# Substitutions in a minibinder against a Bacillota cupin

The target is a cupin type-2 domain-containing protein from Bacillota.

Target sequence: MHPYQFPYHLPSPYSAGRFHGSGYAGAFRTPGTEERIVLRDYGQKPFASNINEAAKQNKTFRTALWTGRHLQVTLMSLNPGEDIGLEMHPHVDQFLRVELGRGIVQMGPSKHHLPFRRNVYDDTAIVVPAGTWHNLTNTGNTPLKLYSIYAPPNHPFGTVHRTKADALAAEGHRAHDRYF

Starting minibinder sequence: DPDFEEPTPEQREQLAAIAEEMLDIRDAMAAGGMNEEVEEEFEEILHDVMMQMTPAAREVFYEIYKAKKAAR

In silico complex, binder last:
Amino acid sequence: MHPYQFPYHLPSPYSAGRFHGSGYAGAFRTPGTEERIVLRDYGQKPFASNINEAAKQNKTFRTALWTGRHLQVTLMSLNPGEDIGLEMHPHVDQFLRVELGRGIVQMGPSKHHLPFRRNVYDDTAIVVPAGTWHNLTNTGNTPLKLYSIYAPPNHPFGTVHRTKADALAAEGHRAHDRYF
Amino acid sequence: DPDFEEPTPEQREQLAAIAEEMLDIRDAMAAGGMNEEVEEEFEEILHDVMMQMTPAAREVFYEIYKAKKAAR
Repeated sequence: MHPYQFPYHLPSPYSAGRFHGSGYAGAFRTPGTEERIVLRDYGQKPFASNINEAAKQNKTFRTALWTGRHLQVTLMSLNPGEDIGLEMHPHVDQFLRVELGRGIVQMGPSKHHLPFRRNVYDDTAIVVPAGTWHNLTNTGNTPLKLYSIYAPPNHPFGTVHRTKADALAAEGHRAHDRYF
Repeated sequence: DPDFEEPTPEQREQLAAIAEEMLDIRDAMAAGGMNEEVEEEFEEILHDVMMQMTPAAREVFYEIYKAKKAAR
């Protein structure tokens, strides 16, 4: 008899489903029960996740996934035709990566002069230097899924903006155009 | 925050002078056989000059620059 002892979770090779999971045992697994990620801020703790799956699972405009002292990871989803919003972060570098979809990125030195323009799609990396005006627009017919890394962090720990309107409301008191 | 303060009238005059200089450079480059590569080179020069300004000054500068460009 093999007593189940908690301090060590050492599954045997035979209990890993290898030995007798054959035949029509595939019916005992249901589709869609694998690899679900609870989307919340895991910051300041060791963390590993499939970021592509997390970005695709995310349905919010912005969800903070990991907020630390020196960088912040967020997930974003943009509806067709929606944009992130024209903005500038004076002291933050930002990395974005498209995980699914297509769009256009615009960057420049003024909110009225954005001469850097590129079409973006799956696996495109975008780097926005501090002080650069930028926007990203979903030019596709399906949600644009991406993640962003701010260095240093740009949003409060645990930020969730369900919609773009929620994000704009949260950022209204920090508007870059008219306020100090 | 000094980065977001409106330029003074003196600073606006300096920005206008810089805008004239940038347009002179652009026109000189265009006279030498403009193509997309030369235009992109000018945009890099303009970008580098603008990034030396505060964010507030860049907005005022570009408004002045755009108005002067249209008048040429």

All structures and binding outcomes described here come from structure prediction, and none has been measured.

## 1. D3A

Binder D3, in the N-terminal loop, only grazes target H91. With D3A, predicted affinity increases, and the variant replaces the starting design as the reference, the best design so far. A3 lightly touches target P90, the pose shifts, and binder D1 gains a hydrogen bond to target H91. A small, uncharged side chain may let the loop settle more favorably against this proline and histidine.

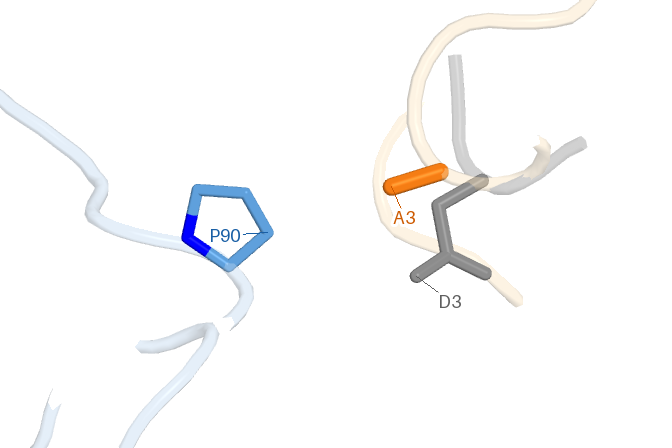
D3A beside target P90, with the old binder laid onto the new pose, the old side chain in gray, the new one in orange and target residues in blue. Dashes in these pictures mark polar contacts in a single prediction; the discussion ignores those that don't recur across predictions.

## 2. Y62Q

Binder Y62, in helix 3, lies against target H112 and H113 and hydrogen-bonds to H113. Y62Q is a far poorer predicted binder, and the reference stands. The variant cannot be placed on the target with confidence. Glutamine can still form hydrogen bonds, so the loss suggests that these histidines call for the reach and flat aromatic surface of tyrosine.

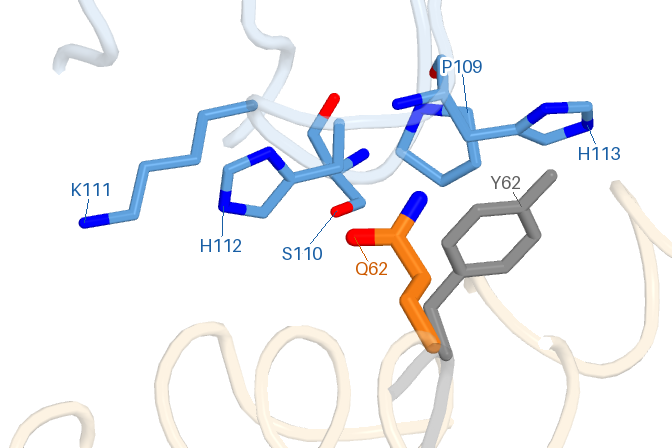
Y62Q laid onto the earlier design's pose, with target P109, S110, K111, H112 and H113.

## 3. I45A+R58L+E59T

In helix 3, binder R58 hydrogen-bonds to the backbone of target P109 and G131 and rests on P109. Binder E59 hydrogen-bonds to target S110, W133 and the K111 backbone, while binder I45, in helix 2, has no consistent target contact. Predicted affinity decreases sharply, and the substitutions are dropped. No reliable pose emerges. Leucine has no side-chain donors and threonine is short and neutral, so the polar network is probably lost, although the individual effects are not separated.

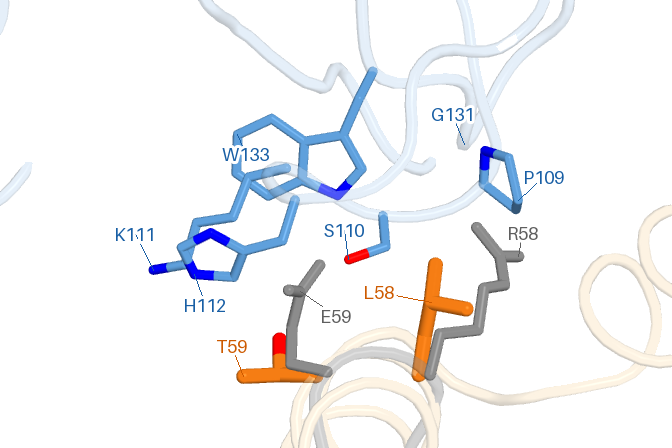
R58L and E59T laid onto the earlier design's pose, with target P109, S110, K111, H112, G131 and W133.

## 4. E5D+Q14V+E44F

Binder E5 (N-terminal loop), Q14 (helix 1) and E44 (helix 2) all lack persistent contact with the target. The variant is a poorer predicted binder and is not kept. The pose shifts, but none of the new side chains engages the target steadily, so the contacts do not explain the decrease.

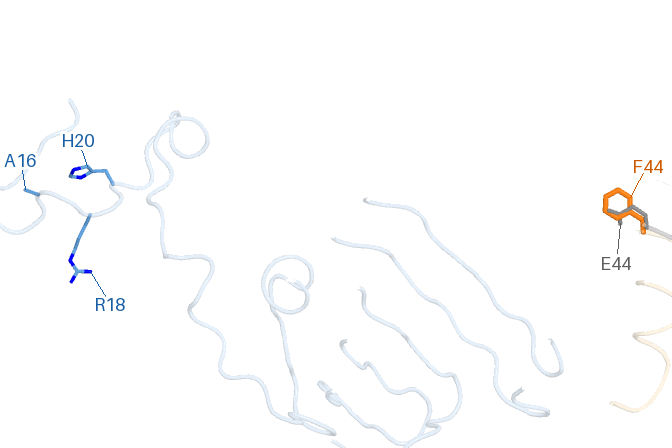
E44F with target A16, R18 and H20.

## 5. Q52F

Binder Q52, in helix 2, has no regular partner on the target. Phenylalanine here decreases predicted affinity, leaving the reference unchanged. The binder moves without F52 finding a lasting contact. The cause is unclear, though an added hydrophobic ring generally offers little unless it can be buried.

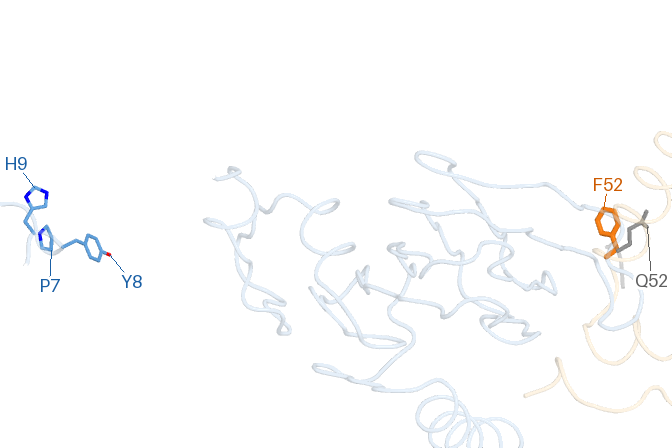
Q52F with target P7, Y8 and H9.

## 6. Q11N+M51I

Binder M51, in helix 2, packs against target P109, whereas binder Q11, in helix 1, makes no stable contact. The pair gives a much poorer predicted binder and is discarded. Its position on the target is uncertain. M51I is the likelier cause, since branched isoleucine may not fit around the proline as flexible methionine does, but it is not tested alone.

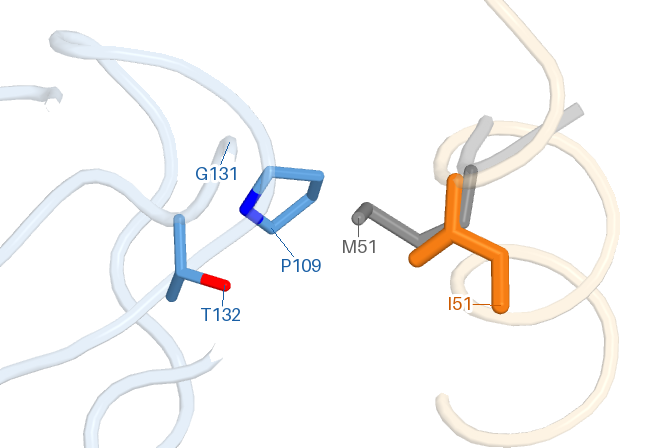
M51I laid onto the earlier design's pose, with target P109, G131 and T132.

## 7. A3F+Q14Y+T54Y

Binder A3 brushes target P90, while binder Q14 and the loop residue T54 have no sustained target contacts. Predicted affinity decreases, and the reference is retained. F3 packs against target P90 and H91, but Y14 and Y54 find no steady partner. In the shifted pose, binder E59 gains a hydrogen bond to target H112. However, binder D1 loses its bond to target H91, and binder F4 leaves target M88 and P90. These losses may outweigh the gains.

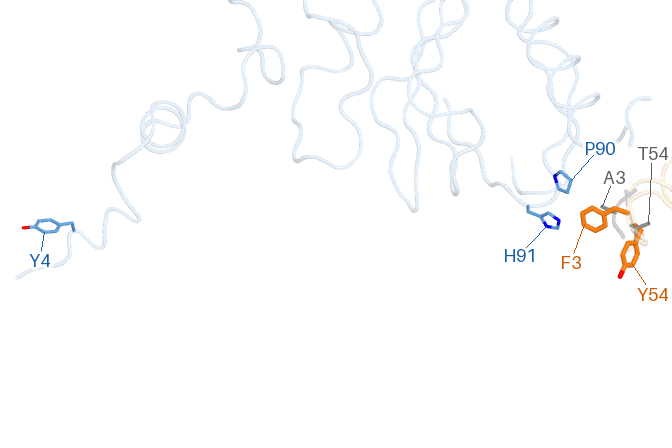
A3F and T54Y with target Y4, P90 and H91.

## 8. Q14E

This step places a negative charge at binder Q14, which does not consistently touch the target. Predicted affinity is essentially unchanged, so the reference keeps glutamine. Although the pose shifts, E14 also stays out of the interface, which probably explains why the charge is tolerated.

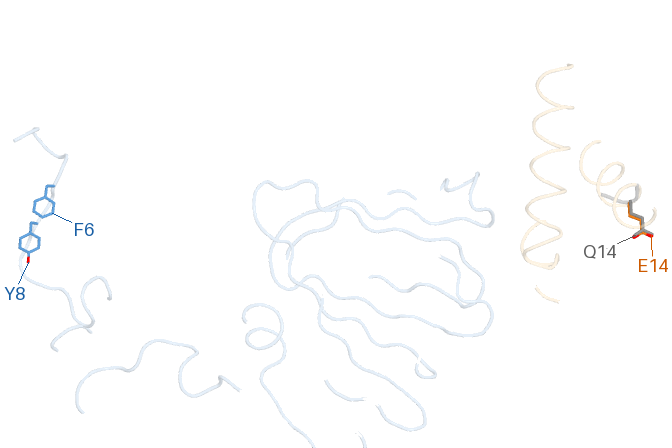
Q14E with target F6 and Y8.

## 9. Q52A+K66E

Neither binder Q52, in helix 2, nor binder K66, in helix 3, holds a contact with the target. The double substitution yields a better predicted binder and becomes the reference. A52 and E66 form no steady contacts either, but the pose shifts and binder F4 now packs against target R178. The benefit appears indirect, perhaps through the helix preference of alanine or the altered surface charge, and cannot be assigned to either substitution.

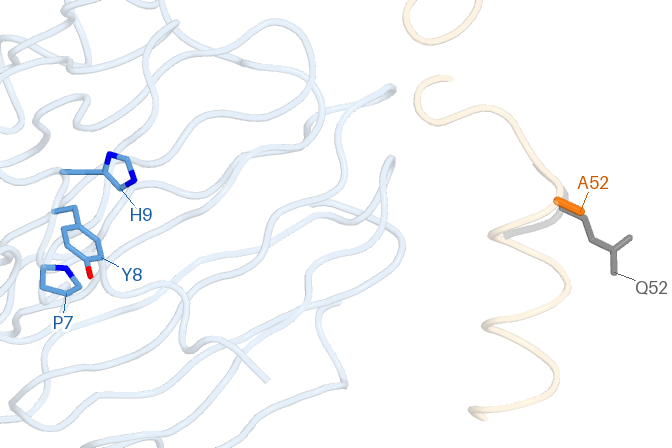
Q52A with target P7, Y8 and H9.

## 10. A3F

In the current reference, binder A3 sits against target P90. A3F on its own decreases predicted affinity, and alanine stays. F3 contacts both target P90 and H91, so touching more of the target does not ensure a better prediction. The contacts leave the loss unexplained, but the advantage of alanine over both aspartate and phenylalanine suggests that a small, neutral residue suits this loop position.

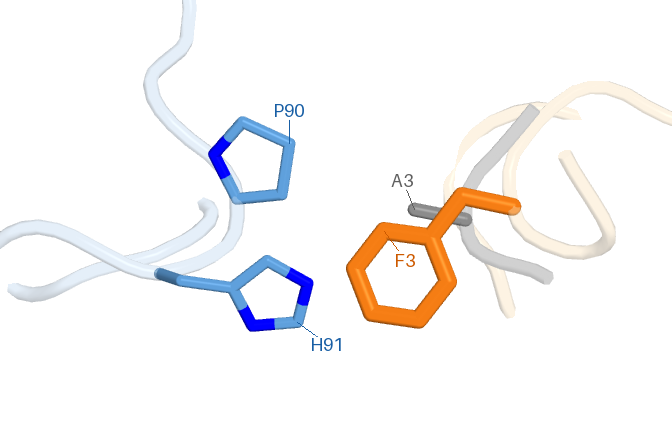
A3F with target P90 and H91.

## 11. D1N+E43I+L46F

Binder D1 packs against and hydrogen-bonds to target H91. In helix 2, binder E43 hydrogen-bonds to target H113 and lies against H113 and P115, while binder L46 just reaches target H113. A large decrease in predicted affinity follows, and the variant is set aside. It has no dependable pose. Isoleucine cannot replace the glutamate hydrogen bond, phenylalanine may crowd the same histidine, and asparagine removes the charge beside target H91. Any of these could contribute.

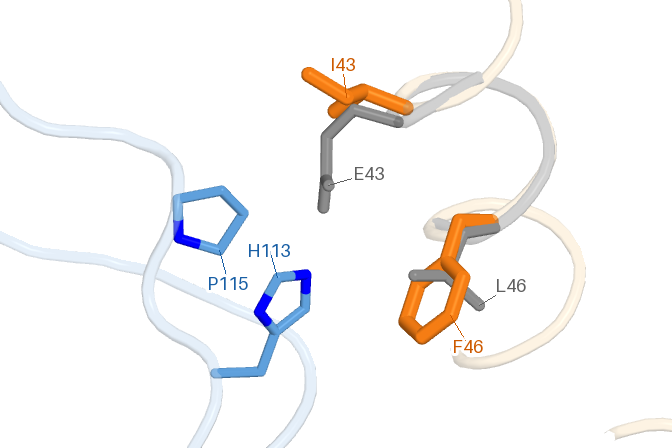
E43I and L46F laid onto the earlier design's pose, with target H113 and P115.

## 12. F4E+R26L+N35D

Binder F4 rests against target P90 and R178, whereas binder R26 (helix 1) and N35 (a loop) lack steady contacts. This variant is a far poorer predicted binder than the reference and is not carried forward. No binding mode is modelled with confidence. Trading an aromatic ring for a carboxylate plausibly removes the packing on the proline, although effects of the other substitutions on the binder's fold cannot be excluded.

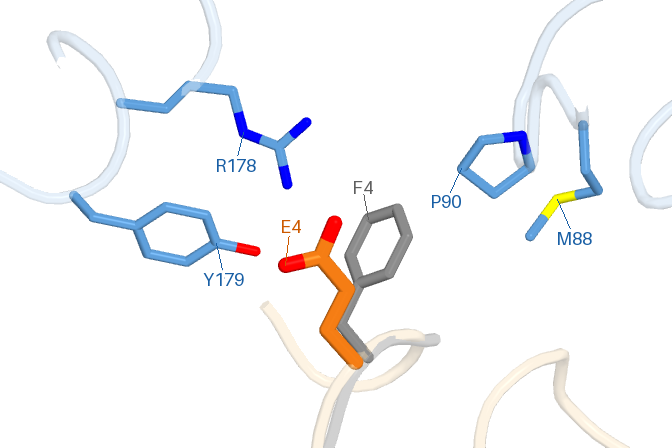
F4E laid onto the earlier design's pose, with target M88, P90, R178 and Y179.

## 13. R58M

Binder R58 packs against target P109 and hydrogen-bonds to the target backbone at P109 and G131. With methionine in its place, predicted affinity decreases steeply, so arginine is retained. The complex has no trustworthy pose. Methionine preserves a long, flexible chain but, like leucine in step 3, lacks donors for backbone carbonyls. This suggests that the arginine hydrogen bonds matter and that nonpolar packing cannot replace them.

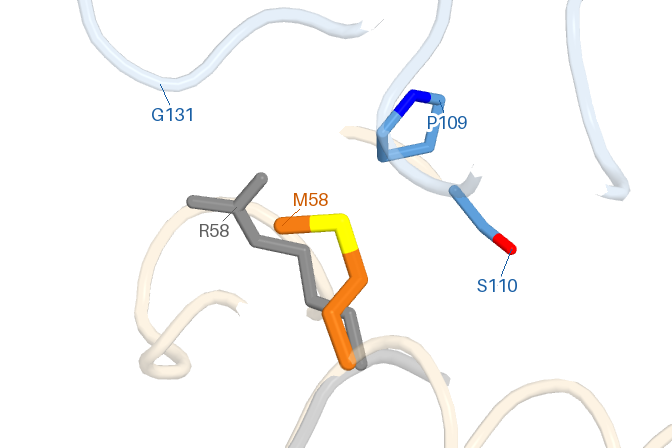
R58M laid onto the earlier design's pose, with target P109, S110 and G131.

## 14. Q14E+H47W+Y65F

Binder H47, in helix 2, makes only glancing contact with target P109, and binder Q14 and Y65 (helix 3) have no stable target partners. Predicted affinity increases, and all three substitutions enter the reference. W47 spreads across target M107, G108, P109, P115, F116 and T132, while binder F4 loses its contact with target R178. Binder E14 and F65 remain outside the interface. The large indole covering a mostly nonpolar patch is the likeliest explanation, though no variant isolates H47W.

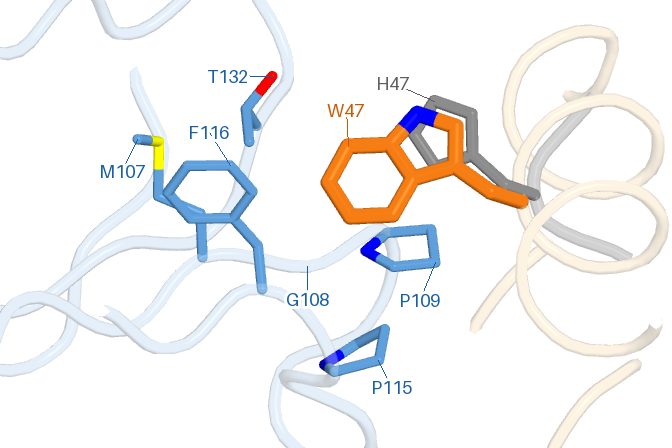
H47W with target M107, G108, P109, P115, F116 and T132.

## 15. E14Q

Binder E14, which has no lasting target contact, reverts to glutamine. The variant is about as good a predicted binder as the reference, which keeps E14. Q14 likewise does not engage the target. Together with step 8, this suggests that Q14E contributes little to the gain in step 14.

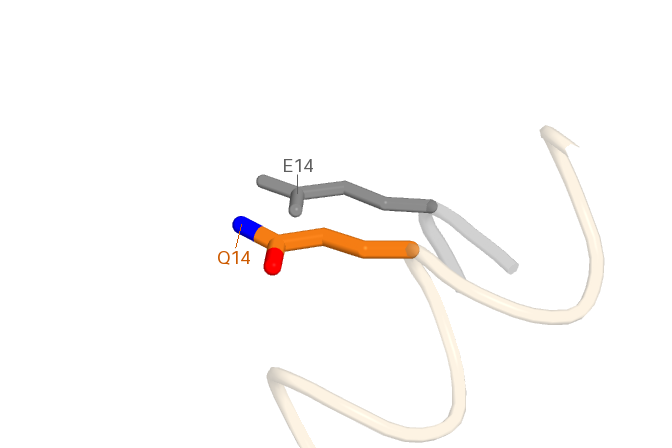
E14Q, with no target residue close enough to be drawn.

## Final design and target preferences

The best design is the reference from step 14, which carries D3A+Q14E+H47W+Q52A+Y65F+K66E. It is a far better predicted binder than the starting design, and its interface is modelled with confidence.

Final sequence: DPAFEEPTPEQREELAAIAEEMLDIRDAMAAGGMNEEVEEEFEEILWDVMMAMTPAAREVFYEIFEAKKAAR

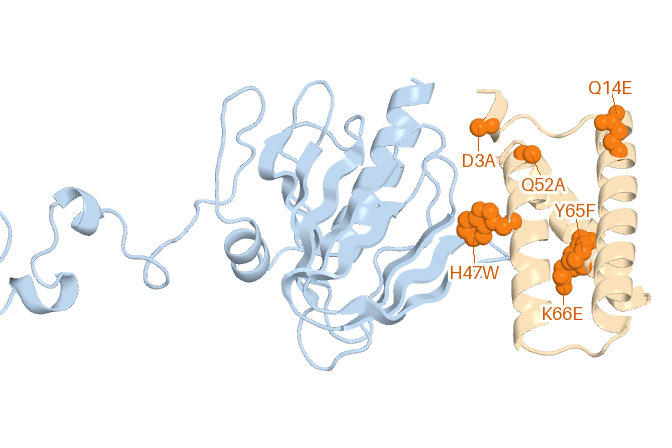
The whole final complex, with the target in pale blue, the binder in pale orange and side chains that differ from the start as orange spheres.

The predictions favor a binder that surrounds the target loop from P109 to H113 with both nonpolar packing and hydrogen bonds. A large aromatic side chain at binder position 47 covers the patch around target P109 and F116, and flexible methionines at binder positions 50 and 51 pack against the same proline. On the polar side, binder R58 donates hydrogen bonds to the target backbone at P109 and G131, and binder E59 accepts them from target S110, W133 and the K111 backbone. Binder E43 and Y62 both bond to target H113, with the tyrosine ring also lying against target H112.

At the neighboring target loop, the favored arrangement has binder D1 bonding to target H91, a small A3 and an aromatic F4 against target P90, and binder P55 against target M88. Away from the interface, binder A52 and E66 are favored as a pair, and position 14 accepts glutamine or glutamate about equally.

Single substitutions argue against glutamine at binder position 62, methionine at 58, and phenylalanine at 3 or 52. Combined substitutions suggest, less directly, avoiding a negative charge at position 4 and shorter, branched side chains at 43, 51, 58 and 59. Every large decrease in predicted affinity involves replacing a residue that already packs against or hydrogen-bonds to the target, so the predictions favor preserving those interactions while adjusting positions that touch it only lightly.